# Nanobody edits at the surface of a Fulvivirga helix-turn-helix regulator

The surface covered by the starting nanobody centred on one helix of the target, a helix-turn-helix transcriptional regulator from Fulvivirga. This helix presented a histidine, a phenylalanine and two leucines beside a more polar patch of serines and charged residues.

Target sequence: MIKKTTLSEKVLHFRLLNNLSQADLGKKIEELTGETCDRHAISRYENGKRKIPVNYVPVLAHIFGVSINELFYSSKELKQQGSTDSLEVQIAEFKELAADNPSAISKKALEVIERAQIEIQDLKRQAKLYQKDAKKYKEELENIKPFIKKIGKYVEQMGAYTD

Starting nanobody: EVQLVESGGGVVQPGGSLRLSCAASGSTISNSLMAWYRQAPGKQRELVALINPGGRTDSADSVKGRFTISRVNAKDTVYLQMNSLRPEDTALYYCYMVIKEEGALDYYWGQGTLVTVSS

Backbone model:
Amino acid sequence: MIKKTTLSEKVLHFRLLNNLSQADLGKKIEELTGETCDRHAISRYENGKRKIPVNYVPVLAHIFGVSINELFYSSKELKQQGSTDSLEVQIAEFKELAADNPSAISKKALEVIERAQIEIQDLKRQAKLYQKDAKKYKEELENIKPFIKKIGKYVEQMGAYTD
Amino acid sequence: EVQLVESGGGVVQPGGSLRLSCAASGSTISNSLMAWYRQAPGKQRELVALINPGGRTDSADSVKGRFTISRVNAKDTVYLQMNSLRPEDTALYYCYMVIKEEGALDYYWGQGTLVTVSS
């Protein structure tokens, strides 16, 4: 019965709260992606008649000055998740968006995200066992950092595509 | 707690006019997006009109030229002026508020006010 606000609706709301016309938003997307995005394209994204490309998600977050989580969740939802806001939650959300876009780029990004989730879960299990040895836990955390950088790089690479 | 209270609904003849009001309490509306939605019997809720903090408006095609959304921030009130009313405008009209808190959005709905356009 409770209807969640869609990404399309979130984009409409953020655009209006930032005092941008549809043409203004389209121009900002074009400046950052190199892809033509006119007022009519924005209108169709906002009313749900056209799916928002997954590579626009980091671009939209940048334009609106918010995190990707803030694009997808209300302030109330984030407060309910507050102490559990983790990279795993953000990865799960990105996986849902990538699954809605059947492009080869989205599938590749999904594979990287899934591998990151497995590694994060394994390290979480090890952290439970690691309470007795903080040095080993520090080492495990350093092993995660390059993997997180790879995910961020692929998200930016997906956003940089002009095709 | 933010609350939105609509008023001004009623029964009117086709071609008539009504002015809906939505008073906000528990927050100012000055930095919020305000909107009117409507839901006719057996239909899905649809957007009627929006107004952003700067006064920019947008309306559904079905009501363009007939309905005007406005806001008076000093009163924390948004209005919907409905002119040239038609039987198909009969619906429960809801006030809607979107406000940015710490980067994310929060949403609030009013209880609705009934507008009946009888032929």

All structures and binding effects described here were predicted by computation, and none was measured. Numbering is sequential along each chain and follows no antibody scheme.

Initially, the binder's CDR1 and CDR2 loops covered target Leu16 and Leu17, while CDR3 reached from His13 and Phe14 to the patch around Glu70 and Ser75. Each trial was built on and compared with the reference, meaning the best design up to that point.

## Trial 1: G103K+Y107D

G103K+Y107D was predicted to improve binding, and both edits entered the reference. Binder Lys103 lay against target Glu70, which glycine had only grazed. Asp107 exchanged the tyrosine's packing on target Thr5, Lys10, His13 and Ser74 for a hydrogen bond to Thr5. Both new charges plausibly suited their neighbours, Glu70 and Lys10, but their contributions could not be separated.

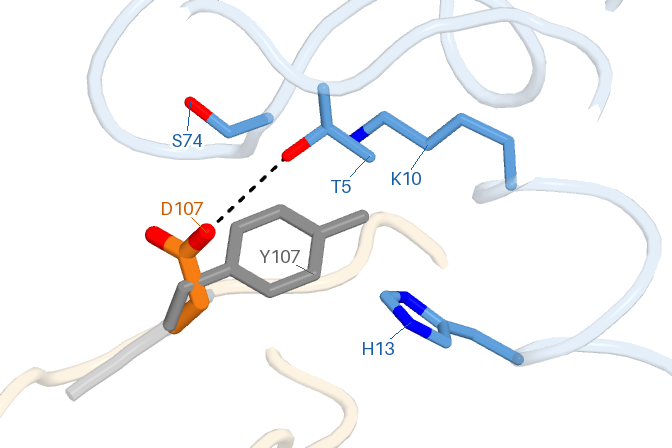
Y107D is shown with the old side chain gray, the new one orange, and target Thr5, Lys10, His13 and Ser74 blue. The close-ups each come from a single predicted structure, whose polar contacts are dashed; some don't hold up in repeat predictions, and the text doesn't count them.

## Trial 2: N52H

With N52H, predicted affinity fell, and the edit was dropped. Binder Asn52 had hydrogen-bonded to target Asn19 and the Leu16 backbone. Histidine still touched Leu16 but made neither bond, suggesting that its ring could not reproduce the amide's geometry. The pose shifted, adding framework contacts but taking binder Leu33 and Pro53 off target Leu17.

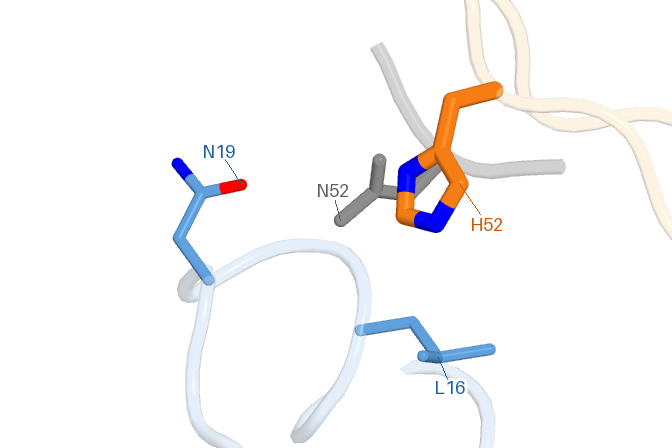
N52H is shown beside target Leu16 and Asn19.

## Trial 3: Y96T

Y96T ranked higher and was carried forward. Binder Tyr96 had rested on target His13, whereas threonine made no lasting contact. In the binder framework, however, Tyr37 now met target Glu9 and hydrogen-bonded to His13, and Arg45 bonded to the target's Lys4 backbone. Removing the ring may have let the framework approach. The same contacts had appeared with N52H, but there at the expense of the Asn52 bonds.

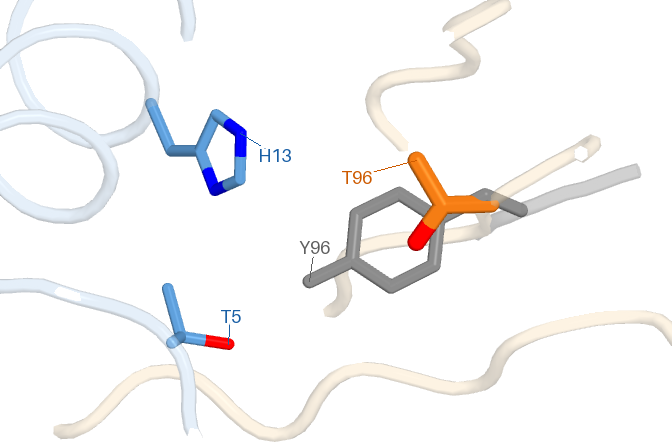
Y96T appears with target Thr5 and His13.

## Trial 4: E102R

E102R left predicted affinity essentially unchanged and was not retained. Binder Glu102 had only skimmed target Glu70 and Lys79, and arginine likewise skimmed Glu70. The position seemed too peripheral for a charge reversal to matter.

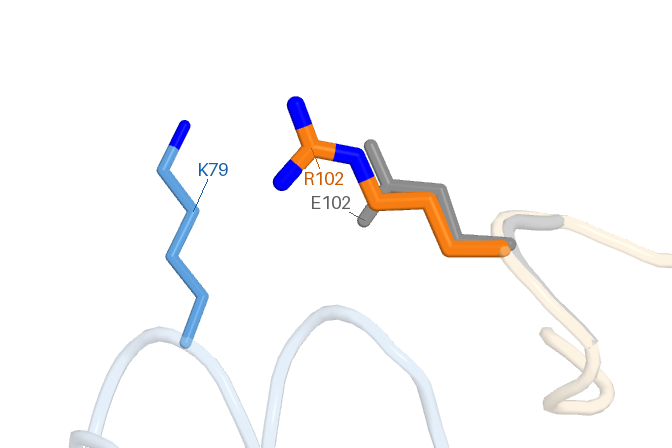
E102R is drawn with target Lys79.

## Trial 5: S32N+V98Y

After S32N+V98Y, the modelled interaction became much weaker, so the reference stood. Neither residue at binder position 32 engaged the target steadily. Tyr98 kept valine's contact with target His13 and added a hydrogen bond, but binder Tyr37, Pro53 and Asp106 lost contacts with target Glu9, Leu17 and Ser75, respectively. The larger ring may have displaced its neighbours, although it was not tested alone.

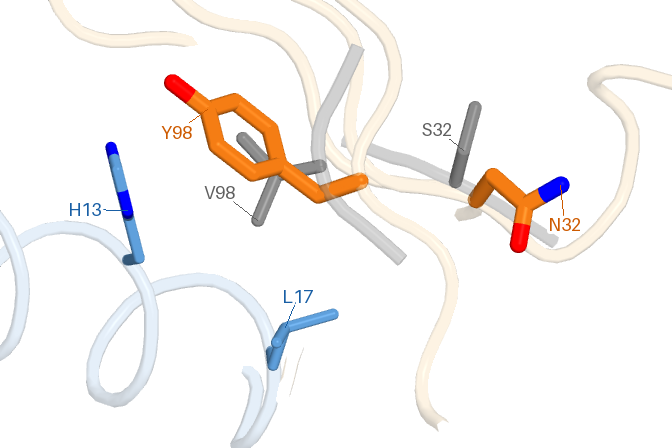
S32N+V98Y is shown with target His13 and Leu17.

## Trial 6: L105G

L105G was predicted to impair binding severely and was discarded. Binder Leu105 had nestled against target His13, Phe14 and Leu17 while its backbone hydrogen-bonded to Lys10. Glycine scarcely reached this patch, probably leaving hydrophobic surface uncovered and the loop more flexible.

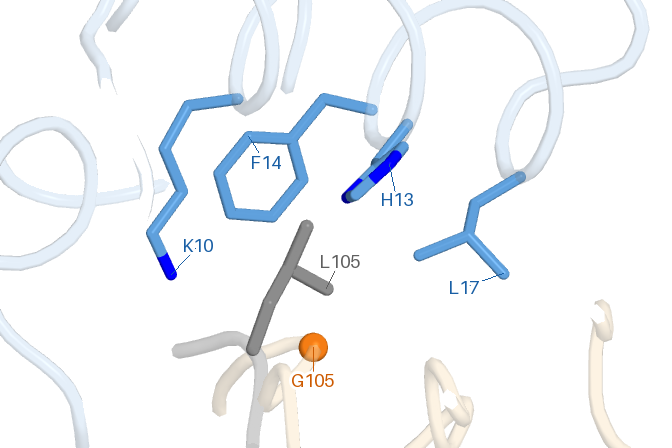
L105G is viewed against target Lys10, His13, Phe14 and Leu17.

## Trial 7: L33I+A104H

L33I+A104H ranked far lower, and neither edit was kept. Binder Ile33 held target Leu16 and Leu17 but lost leucine's contact with His13. His104 held target Glu70 and Ser75 but lost alanine's contact with Ser74. The bond from binder Asn52 to target Asn19 also disappeared. Altered branching at 33, added bulk at 104, or both could have disturbed the fit.

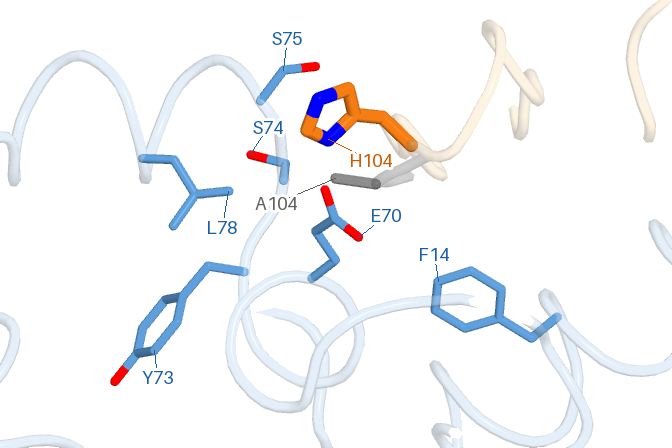
A104H appears among target Phe14, Glu70, Tyr73, Ser74, Ser75 and Leu78.

## Trial 8: L50F+P53I

With L50F+P53I, predicted affinity rose, and the pair joined the reference. Binder Phe50 lay on target Leu16, where leucine had touched both Leu12 and Leu16, and Ile53 took over proline's contact with target Leu17. Elsewhere, binder Asp107 gained a salt bridge to target Lys10, while binder Asp58 lost one to Arg15. Larger hydrophobic side chains may have covered the target leucines better, though the contacts alone did not explain the gain.

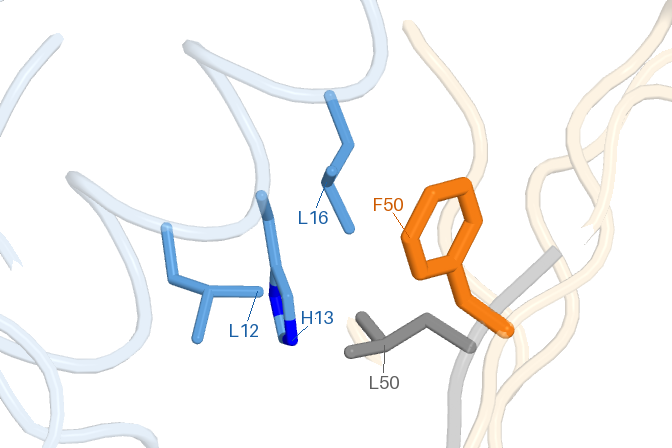
L50F is drawn beside target Leu12, His13 and Leu16.

## Trial 9: L33P+V98D

L33P+V98D was far inferior by the score and was set aside. No reliable pose emerged, so the new contacts were unknown. Binder Leu33 had spanned target His13, Leu16 and Leu17, and Val98 had also touched His13. Proline might have distorted the backbone, and aspartate would have been costly to bury.

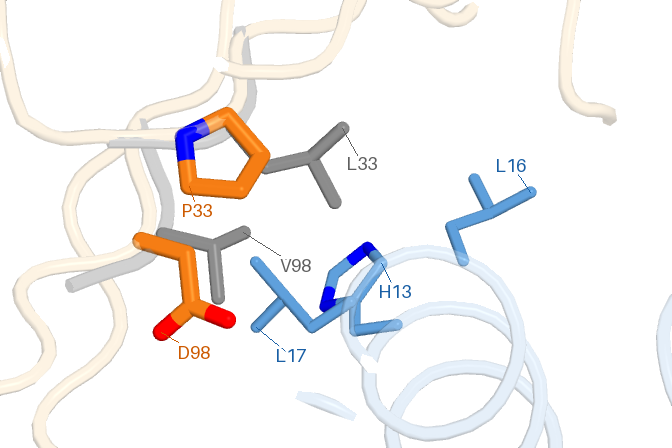
L33P+V98D is laid onto the reference pose beside target His13, Leu16 and Leu17.

## Trial 10: L33K+Y108W

For L33K+Y108W, predicted affinity fell sharply, leaving the reference unchanged. The binder could not be placed with confidence. Its Tyr108 had made no steady contact, so the likelier cause was a charge replacing Leu33 against target Leu16 and Leu17, although an effect of the tryptophan could not be excluded.

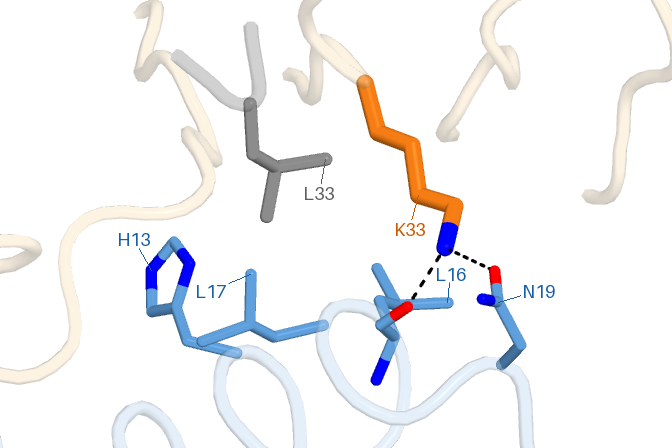
L33K is shown with target His13, Leu16, Leu17 and Asn19.

## Trial 11: L105I

L105I weakened the modelled interaction and was not adopted. Binder Ile105 preserved leucine's contacts and added packing against target Lys10, but binder Leu33 lost target Leu17 and binder Ala104 lost Ser74. Branching nearer the backbone may have nudged these neighbours out of place.

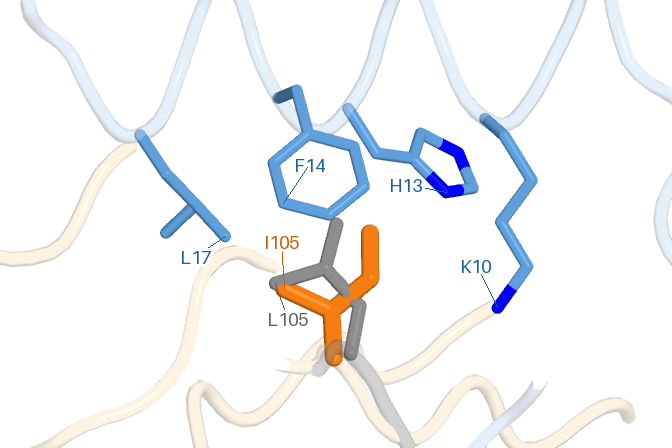
L105I appears with target Lys10, His13, Phe14 and Leu17.

## Trial 12: T96P+L105M

T96P+L105M ranked far below the reference and went no further. Binder Met105 reproduced leucine's contacts, Pro96 lost threonine's marginal contact with target His13, and Ala104 left target Ser74. These small changes did not explain so large a fall. Proline may have disrupted the strand leading into CDR3, but neither edit was isolated.

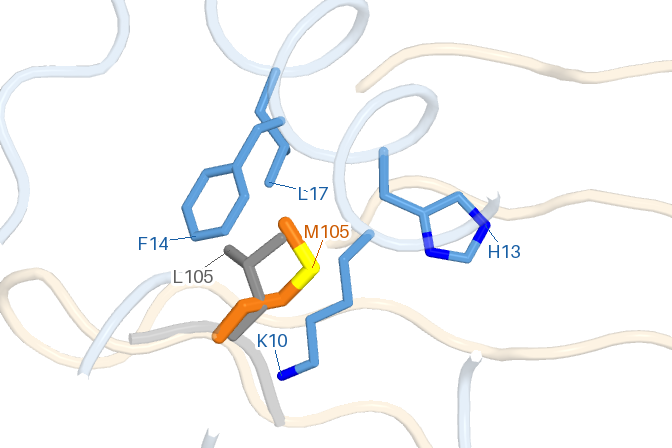
L105M is drawn with target Lys10, His13, Phe14 and Leu17.

## Trial 13: F50L+V98G

F50L+V98G was predicted to impair binding greatly and was rejected. Binder Phe50 and Val98 had covered target Leu16 and His13, respectively, and the variant gave no dependable pose. Because earlier references had tolerated Leu50, the missing side chain and added flexibility at 98 seemed the larger problem.

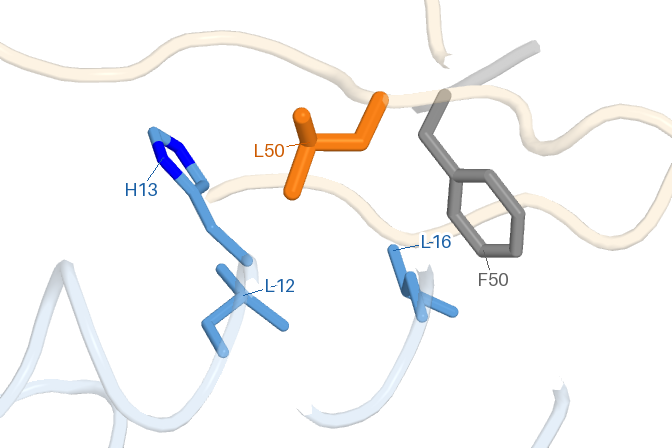
F50L is shown beside target Leu12, His13 and Leu16.

## Trial 14: N52V+L105K

N52V+L105K made the modelled interaction far weaker, and the reference was retained. The pose was too uncertain to assign contacts. Valine could not supply the side-chain hydrogen bonds of binder Asn52, and Lys105 would have brought a charge to target Phe14 and Leu17. Either could have contributed.

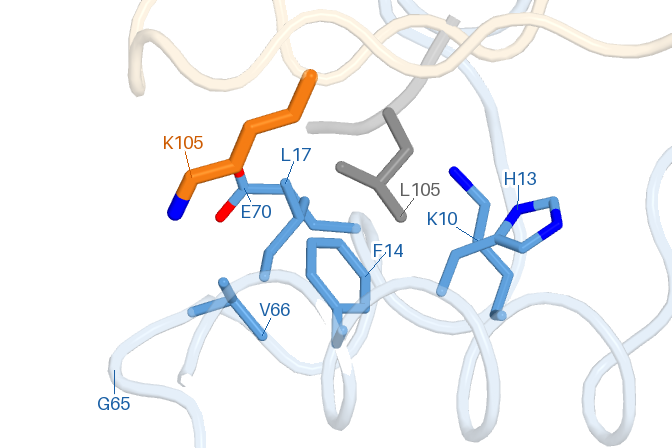
L105K is viewed with target residues including Lys10, His13, Phe14, Leu17 and Glu70.

## Trial 15: T96S+A104T

T96S+A104T was inferior by the score and was not kept. Binder Ser96, like threonine, only brushed target His13. Thr104 retained alanine's contacts, reached target Leu78 and hydrogen-bonded to the backbones of Glu70 and Tyr73. These added contacts left the lower rank unexplained.

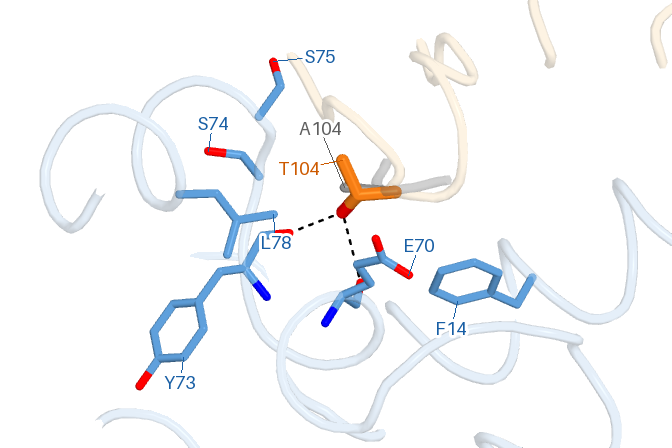
A104T appears among target Phe14, Glu70, Tyr73, Ser74, Ser75 and Leu78.

## Trial 16: A104R+Y108N

With A104R+Y108N, predicted affinity fell steeply, and both edits were dropped. Binder Arg104 formed a salt bridge with target Glu70 and reached Leu78 but lost Ser74, while position 108 remained disengaged. Binder Lys103, Glu101 and Asn52 lost contacts with target Glu70, Ser75 and Asn19, respectively. Arginine may have crowded the loop and competed with Lys103.

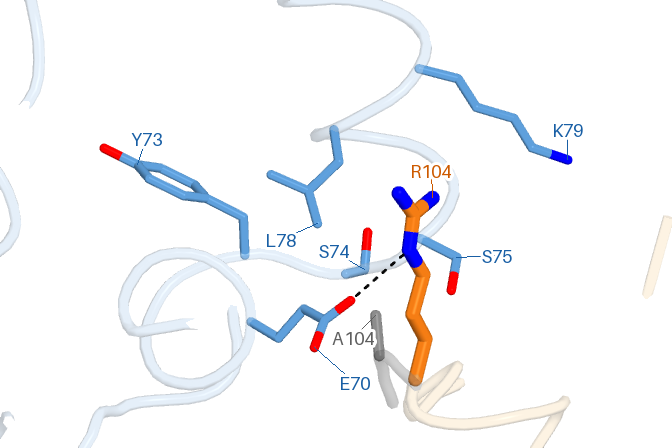
A104R is shown with target Glu70, Tyr73, Ser74, Ser75, Leu78 and Lys79.

## The resulting design and the target's preferences

The best design came from trial 8, carried L50F+P53I+Y96T+G103K+Y107D and ranked far above the start, with a confidently predicted interface.

Final nanobody: EVQLVESGGGVVQPGGSLRLSCAASGSTISNSLMAWYRQAPGKQRELVAFINIGGRTDSADSVKGRFTISRVNAKDTVYLQMNSLRPEDTALYYCTMVIKEEKALDDYWGQGTLVTVSS

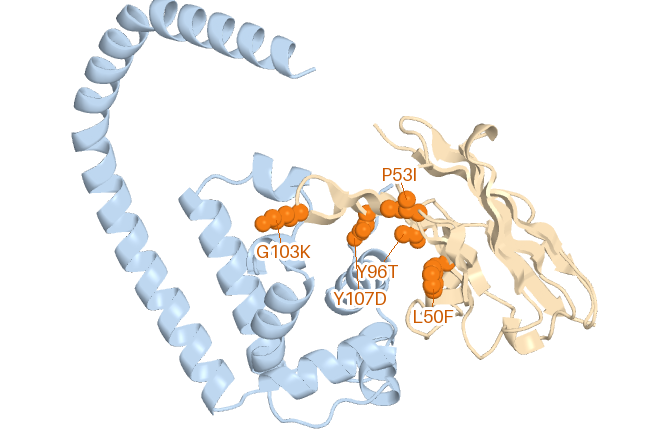
The final complex is shown with the target pale blue, the binder pale orange and the changed side chains as orange spheres.

The predictions favored hydrophobic cover for target His13, Phe14, Leu16 and Leu17, supplied by binder Leu33, Phe50, Ile53, Val98 and Leu105. At 105, leucine was preferred even to isoleucine. Around this core they favored matched polar groups: Asn52 for target Asn19 and the Leu16 backbone, Asp107 for target Thr5 and Lys10, and Lys103 beside target Glu70. The residues at 50 and 53, like those at 103 and 107, gained their support as pairs. Threonine was preferred to tyrosine at 96, apparently making room for binder Tyr37 and Arg45 to engage.

The predictions disfavored designs that put charge, glycine or proline into the hydrophobic core, or that enlarged Val98 or Ala104, although most of this evidence came from paired edits. An extra hydrogen bond or salt bridge did not ensure stronger predicted binding, particularly when established contacts were lost.